Mutating a nanobody against a peptidase S24/S26A/S26B/S26C domain-containing protein

The target is a peptidase S24/S26A/S26B/S26C domain-containing protein from Burkholderiales.

Target sequence, possibly a single domain: MFGLGAPSPFDRNVVPAEIGRRKIPVISYVQAGRMTEMRTPFSPSDVFEYLMTDLDLSDRAFALEIRGKSMEPEFREGDHAIFEPAVPARPGDYVVAKNGGDEATFKKYRPRGISATGQEIFELSPLNDDFPTLRSDTQQLTVIAVLVEHRRYIRR

Starting nanobody, numbered sequentially along the chain: QVQLVESGGGLVQAGGSLTLSCVASGRTFIIYAMGWFRQAPGKEREFVAAISTSSGYTNYADSVKGRFTISRDDAKNTVYLQMNSLKPEETAVYYCAALLFPNLGSRNNPYGYWGQGTQVTVSS

Predicted structure:
């Protein structure tokens, strides 16, 4: 019996995992809207709080608190959502996207066609029928990241 | 990492047909769209046709609508361009291009990945 770490008197039937939980920063919609494919990860001063996830996400992953009613009934104000910028959007994914402004929006991604210049045409659809659908061929829309985790809090 | 290889070009008489193929190979990528472009001598490269991977939606240059058909085989990572009723002015080098994630294209040219081209010559 040599060295440190003599066994505990308790039965230790688990070991620490070396692949730990990832900390995901909760940021503002303005900060999310300023993201591009070329931007660096967030600074700590931009972060409201952290969420822990078991998902294997890139260093550019971020979370938002859901605001507004456009994605009801599935997504409600106060929910958290985790997004991955490093994966492509697919039909029916939920995405964070920006228009010509600095603030991002959270919508359902619906591909619709190919433009005459060969670019993808898509819609960003609300789940709430009281809100308008946005089209990439009438507005400049950029998909930033794809929803990978949704958290609804039953008691806070 | 990703290579696009065109084939099926050659000499054809006016009114004839050719089928071009483009195979994407290399490590697995997500392909959003594939397209065909062409460049005649002394002219700028122009759009011919494109197909969306996600929706299957197609678009064609007006000059080829009704004569050309783009299609794909996802199992083979291959896109095809069926060219019918060919005209001499369609003599050009035909290029396959892909919009991949991640893509290196720009706003003026969204396709960041290109093949070497295949010559199509339509004799009068």
């Amino acid at each position: 019996m040599f060295g440190l770490g003599a066994p505990s008197p308790f039965d230790r039937n688990v070991v620490p995992a070396e692949i730990g939980r990832r900390k995901i920063p909760v940021i503002s919609y303005v900060q999310a809207g300023r993201m591009t494919e070329m931007r660096t990860p967030f600074s700590p001063s931009d972060v409201f709080e952290y969420l822990m996830t078991d998902l294997d996400l890139s260093d550019r992953a971020f979370a938002l608190e859901i605001r507004g009613k456009s994605m009801e009934p599935e997504f409600r104000e106060g929910d958290h959502a985790i997004f991955e910028p490093a994966v492509p959007a697919r039909p029916g994914d939920y995405v964070v996207a920006k228009n010509g402004g600095d603030e991002a929006t959270f919508k359902k991604y619906r591909p619709r066609g190919i433009s005459a210049t060969g670019q993808e045409i898509f819609e960003l659809s609300p789940l709430n029928d009281d809100f308008p659908t946005l089209r990439s061929d009438t507005q400049q829309l950029t998909v930033i990241a794809v929803l990978v985790e949704h958290r609804r809090y039953i008691r806070r | 990492q990703v290579q696009l290889v065109e084939s099926g070009g050659g000499l054809v008489q006016a009114g004839g047909s050719l089928t071009l193929s483009c195979v994407a190979s290399g490590r697995t990528f997500i392909i959003y769209a594939m397209g065909w472009f062409r460049q005649a001598p002394g002219k700028e490269r122009e759009f011919v046709a494109a197909i969306s991977t996600s929706s299957g939606y197609t678009n064609y240059a007006d000059s080829v609508k009704g004569r050309f058909t783009i299609s794909r085989d996802d199992a083979k990572n291959t896109v095809y361009l069926q060219m019918n009723s060919l005209k001499p002015e369609e003599t050009a080098v035909y290029y396959c291009a892909a919009l991949l994630f991640p893509n290196l294209g720009s706003r003026n040219n969204p396709y960041g990945y290109w093949g070497q081209g295949t010559q199509v010559t339509v004799s009068s």

All structures and effects on binding described here are computed, not measured.

(1) The first mutant carries p.Arg107Ser in CDR3, where the arginine has no consistent contact with the target. Predicted affinity decreases, and the starting design remains the parent sequence. Serine only grazes target Gln119 and Gln140, while the nanobody shifts, its Phe101 leaving target Val87 and Pro88 and its Tyr57 leaving Ile114. The arginine may help indirectly by shaping the loop.

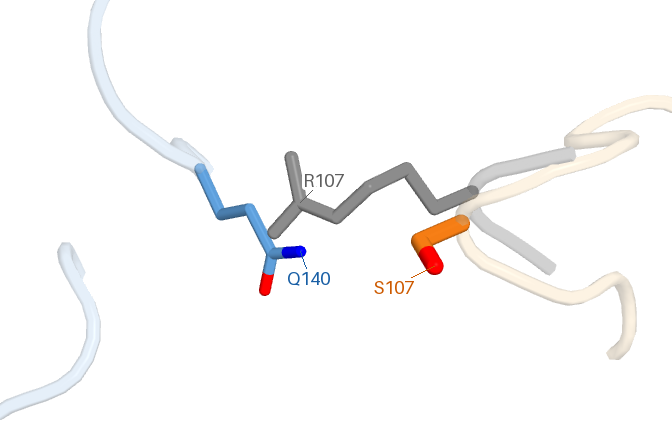
The p.Arg107Ser site near target Gln140, with the old side chain in gray, the new one in orange and target residues in blue. These views use one predicted model apiece and draw its polar contacts as dashes; the text counts only contacts that most of the models share.

(2) The mutation p.Ile51Val shortens a CDR2 residue that lightly brushes target Ile114. The predicted effect is strongly positive, and this mutant becomes the parent sequence. Valine makes the same faint contact, but the binder resettles. Its Tyr32 moves from target Pro88 and Ala89 to Pro111 and Glu120, its Ile30 leaves Pro88, and its framework Phe47 reaches Thr117. The benefit probably comes from this repositioning.

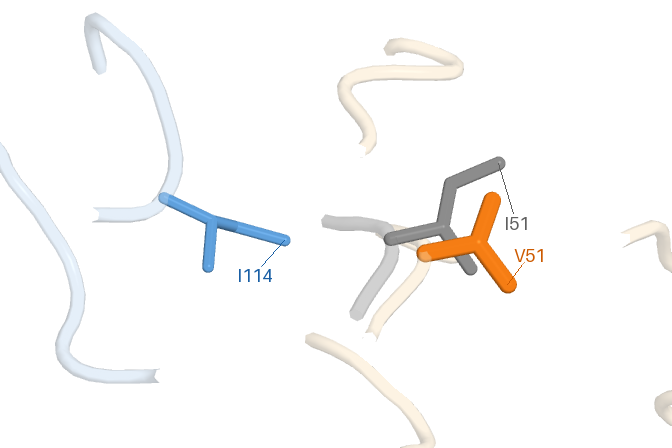
The p.Ile51Val site beside target Ile114.

(3) In CDR1, p.Tyr32Asn replaces the ring now resting against target Pro111 and Glu120. This mutant comes out far behind in the prediction and is dropped. Asparagine hardly reaches Glu120, and in the shifted complex binder Pro102 loses target Tyr109 and Val143. Aromatic rings lie well against proline, and a short amide probably cannot supply that surface.

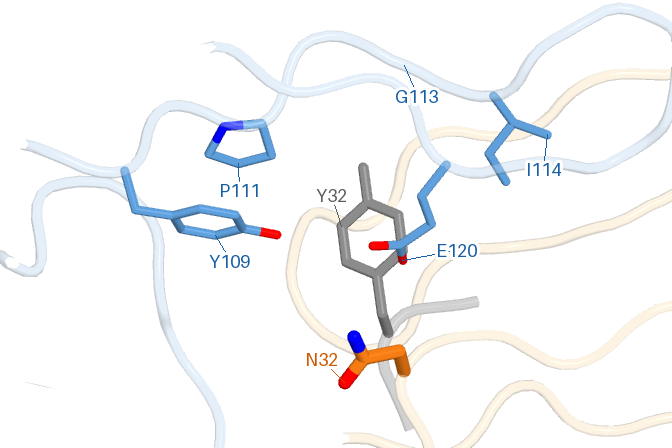
The p.Tyr32Asn site with target Tyr109, Pro111, Gly113, Ile114 and Glu120.

(4) Next, p.Pro102Arg changes a CDR3 proline nestled against target Ala89, Tyr109 and Val143. Predicted affinity decreases sharply, so the proline stays. Arginine retains only Val143, and binder Tyr32 slips off target Pro111 and Glu120. A long, charged side chain seems ill suited to this largely nonpolar patch, and the loop may also miss proline's rigidity.

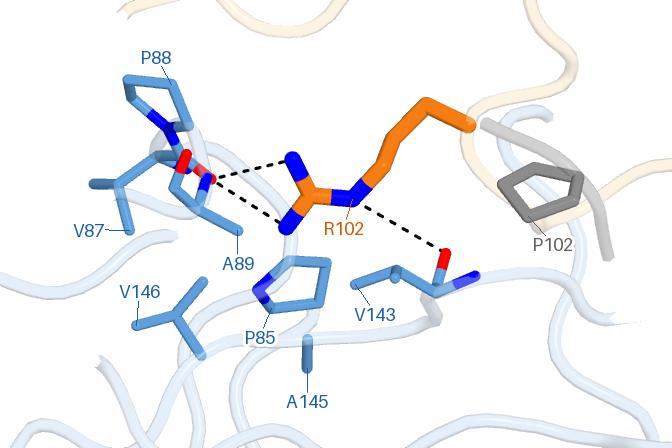
The p.Pro102Arg site with target Pro85, Val87, Pro88, Ala89, Val143, Ala145 and Val146.

(5) The CDR2 tyrosine altered by p.Tyr57Val lies along target Arg112, Gly113 and Ile114. By the model, the mutant is much less likely to bind, and the parent sequence stands. No reliable placement emerges for the complex, so the valine's contacts cannot be read. Plausibly, a flat ring covers this strand, where glycine leaves the backbone exposed, as a short branched side chain cannot.

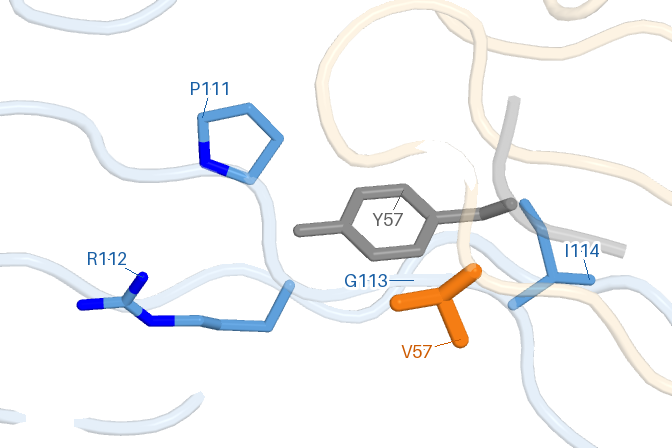
The p.Tyr57Val site with target Pro111, Arg112, Gly113 and Ile114.

(6) With p.Phe101Asp, an acid replaces the CDR3 ring that contacts target Pro88 and Ala89. This mutant is expected to be a weaker binder and is set aside. The nanobody docks differently, and aspartate finds no lasting partner. A charge is probably costly to bury against these two nonpolar residues.

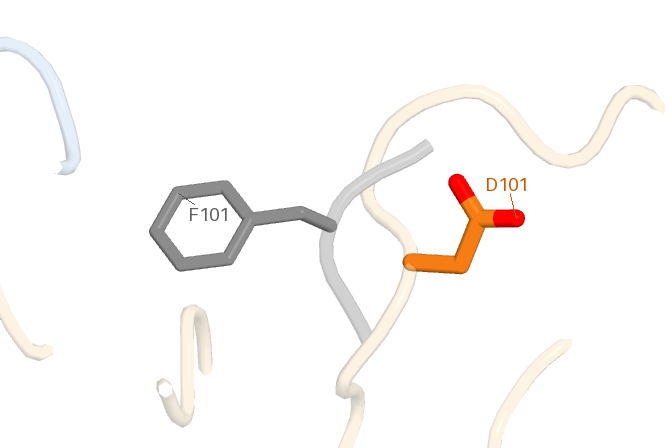
The p.Phe101Asp site, with no target residue close enough to show.

(7) Also in CDR3, p.Leu99Thr replaces a leucine that only skims target Gly118 and Glu120. The predicted effect is strongly negative, and leucine is retained. Threonine has no persistent target contact, and as the binder shifts, its Tyr32 trades target Pro111 for Pro88 and its Phe101 loses Ala89. Leucine may support the surrounding loops, which would explain a loss out of proportion to its own contacts.

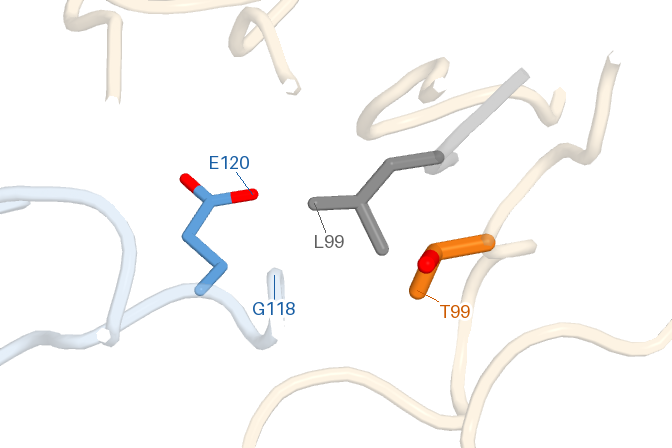
The p.Leu99Thr site with target Gly118 and Glu120.

(8) The mutation p.Asn103Phe removes a CDR3 asparagine that hydrogen-bonds to the target backbone at Pro85, Val87 and Ala89 and leans on Val143. The mutant falls far behind in the prediction and goes no further. Phenylalanine touches target Pro85 and Ala86 but makes none of those bonds. Although this target loop has nonpolar side chains, its backbone apparently needs a polar partner.

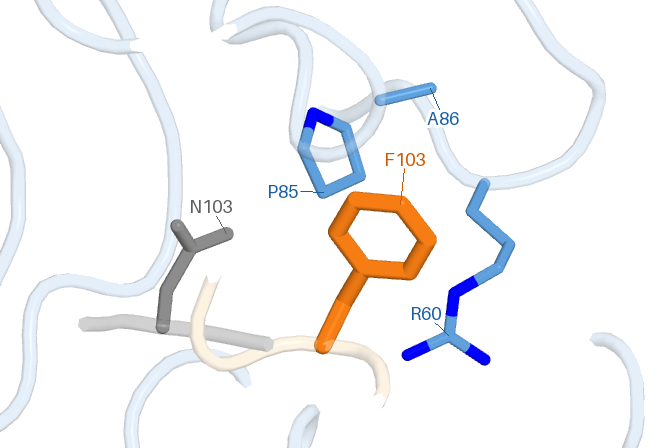
The p.Asn103Phe site with target Arg60, Pro85 and Ala86.

(9) Back at position 101, p.Phe101Tyr adds a hydroxyl to the ring that meets target Pro88 and Ala89. Predicted affinity decreases greatly, so the parent sequence is unchanged. Tyrosine contacts target Val87, Pro88 and Val143, but binder Tyr32 loses target Pro111 and binder Pro102 loses target Tyr109. Accommodating the longer side chain may pull these residues out of place.

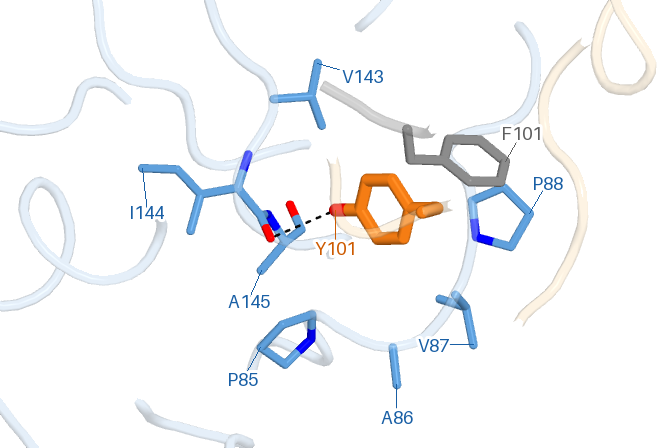
The p.Phe101Tyr site with target Pro85, Ala86, Val87, Pro88, Val143, Ile144 and Ala145.

(10) The mutation p.Phe101Trp puts a larger ring system at the same site, beside target Pro88 and Ala89. The model makes this mutant less likely to bind, and it is not kept. Tryptophan hydrogen-bonds to the target backbone at Pro85 and Val87 and extends its packing to Val87, Val143 and Val146. Yet binder Tyr32 and Pro102 again lose Pro111 and Tyr109, respectively, which may outweigh the local gains. Size alone is not the explanation, since tryptophan does less harm than tyrosine.

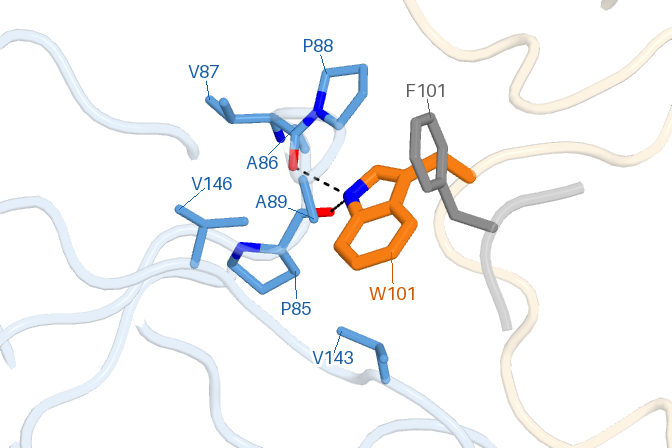
The p.Phe101Trp site with target Pro85, Ala86, Val87, Pro88, Ala89, Val143 and Val146.

(11) Farther along CDR3, p.Tyr111Thr replaces a binder tyrosine that rests on target Gly118 and hydrogen-bonds to its backbone. A much weaker binder is expected, and the tyrosine stays. Threonine holds no regular contact, and the nanobody adopts another orientation. It has a hydroxyl too, but probably lacks the reach to use it.

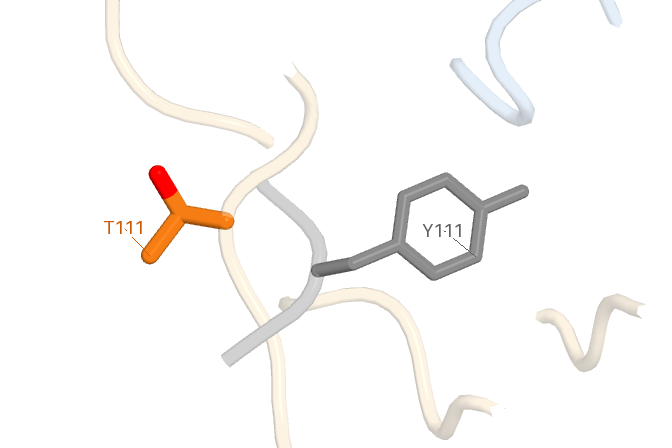
The p.Tyr111Thr site, with no target residue within drawing distance.

(12) The mutation p.Tyr111Ile tests a nonpolar side chain in place of the same tyrosine, the partner of target Gly118. Here the predicted effect is strongly negative, leaving the parent sequence as it is. Isoleucine likewise fails to engage the target, and the binding orientation changes. Together, the two substitutions suggest that the site needs tyrosine's length, ring or hydrogen bond, without separating these features.

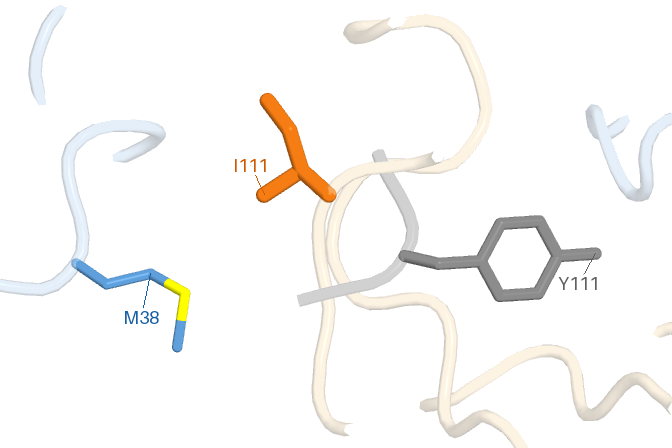
The p.Tyr111Ile site with target Met38.

(13) With p.Phe101Ala, the ring against target Pro88 and Ala89 is cut back to a methyl group. Predicted affinity increases, and the double mutant becomes the parent sequence. Alanine keeps only the Pro88 contact. Taken with the aspartate, tyrosine and tryptophan mutants, this suggests that a small, uncharged residue meets the target loop without crowding its neighbors.

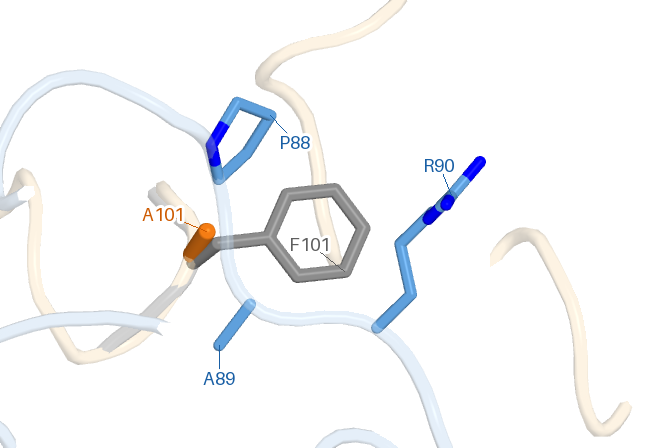
The p.Phe101Ala site with target Pro88, Ala89 and Arg90.

(14) In CDR2, p.Ser52Met lengthens a residue in marginal contact with target Ile114. The mutant comes out behind in the prediction, so serine is kept. Methionine settles against target Gly113 and Ile114, but binder Tyr32 moves from target Pro111 and Glu120 to Ala89, and binder Tyr57 loses a hydrogen bond to the Pro111 backbone. The added bulk seems to displace more useful interactions.

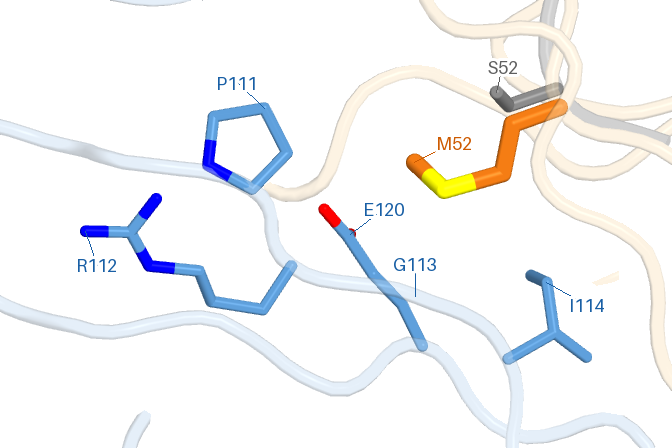
The p.Ser52Met site with target Pro111, Arg112, Gly113, Ile114 and Glu120.

(15) The mutation p.Tyr32Phe removes the hydroxyl from the CDR1 ring that lies against target Pro111 and Glu120. This mutant is expected to be a stronger binder and becomes the parent sequence. Phenylalanine preserves both contacts, and binder Tyr57 gains one with target Ile114. Read alongside the asparagine mutant, this suggests that the ring does the work and the hydroxyl is dispensable.

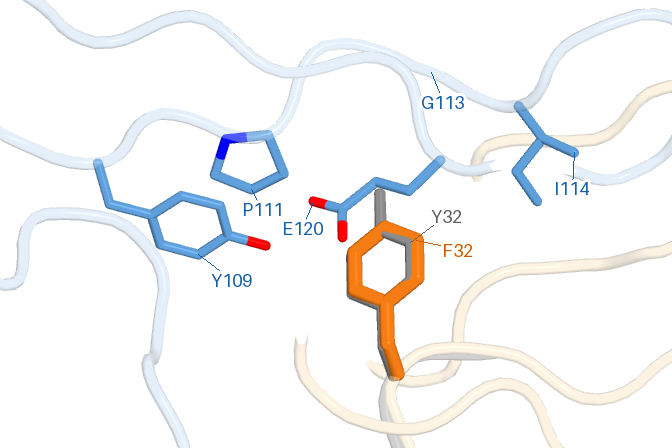
The p.Tyr32Phe site with target Tyr109, Pro111, Gly113, Ile114 and Glu120.

The best design is p.Tyr32Phe + p.Ile51Val + p.Phe101Ala, which has a confidently modelled interface and comes out far ahead of the start in the prediction.

Final sequence: QVQLVESGGGLVQAGGSLTLSCVASGRTFIIFAMGWFRQAPGKEREFVAAVSTSSGYTNYADSVKGRFTISRDDAKNTVYLQMNSLKPEETAVYYCAALLAPNLGSRNNPYGYWGQGTQVTVSS

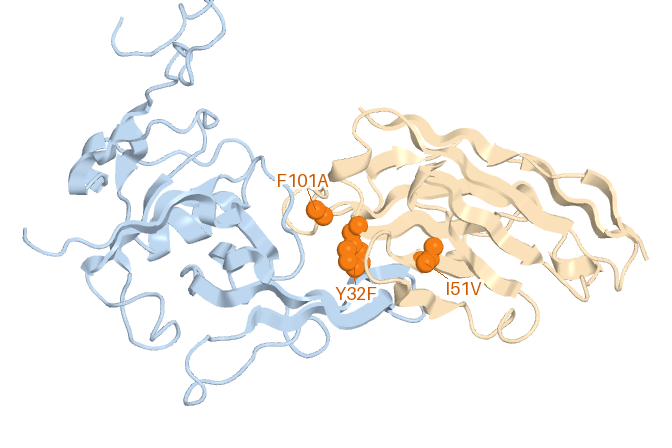
The final complex, with the target in pale blue, the binder in pale orange and the mutated side chains as orange spheres.

On the target loop from Pro85 to Ala89 and the adjoining Tyr109 and Val143, the predictions favor a compact CDR3: alanine at 101, proline at 102 and asparagine at 103 to hydrogen-bond with the backbone. Binder Phe29 and Leu104 add cover over target Pro88. Along the target stretch from Pro111 to Glu120, they favor aromatic rings: Phe32 against Pro111 and Glu120, Tyr57 along the strand, and Tyr111 bonded to Gly118. Binder Phe47 and Asn59 also contact this stretch, though neither is varied here.

Among binder residues with little direct contact, the predictions prefer valine at 51, serine at 52, leucine at 99 and arginine at 107 to the alternatives tried. They disfavor charge at 101 or 102, non-aromatic replacements at 32, 57 or 111, loss of the amide at 103, and bulk at 52 or 101, even where it adds contacts.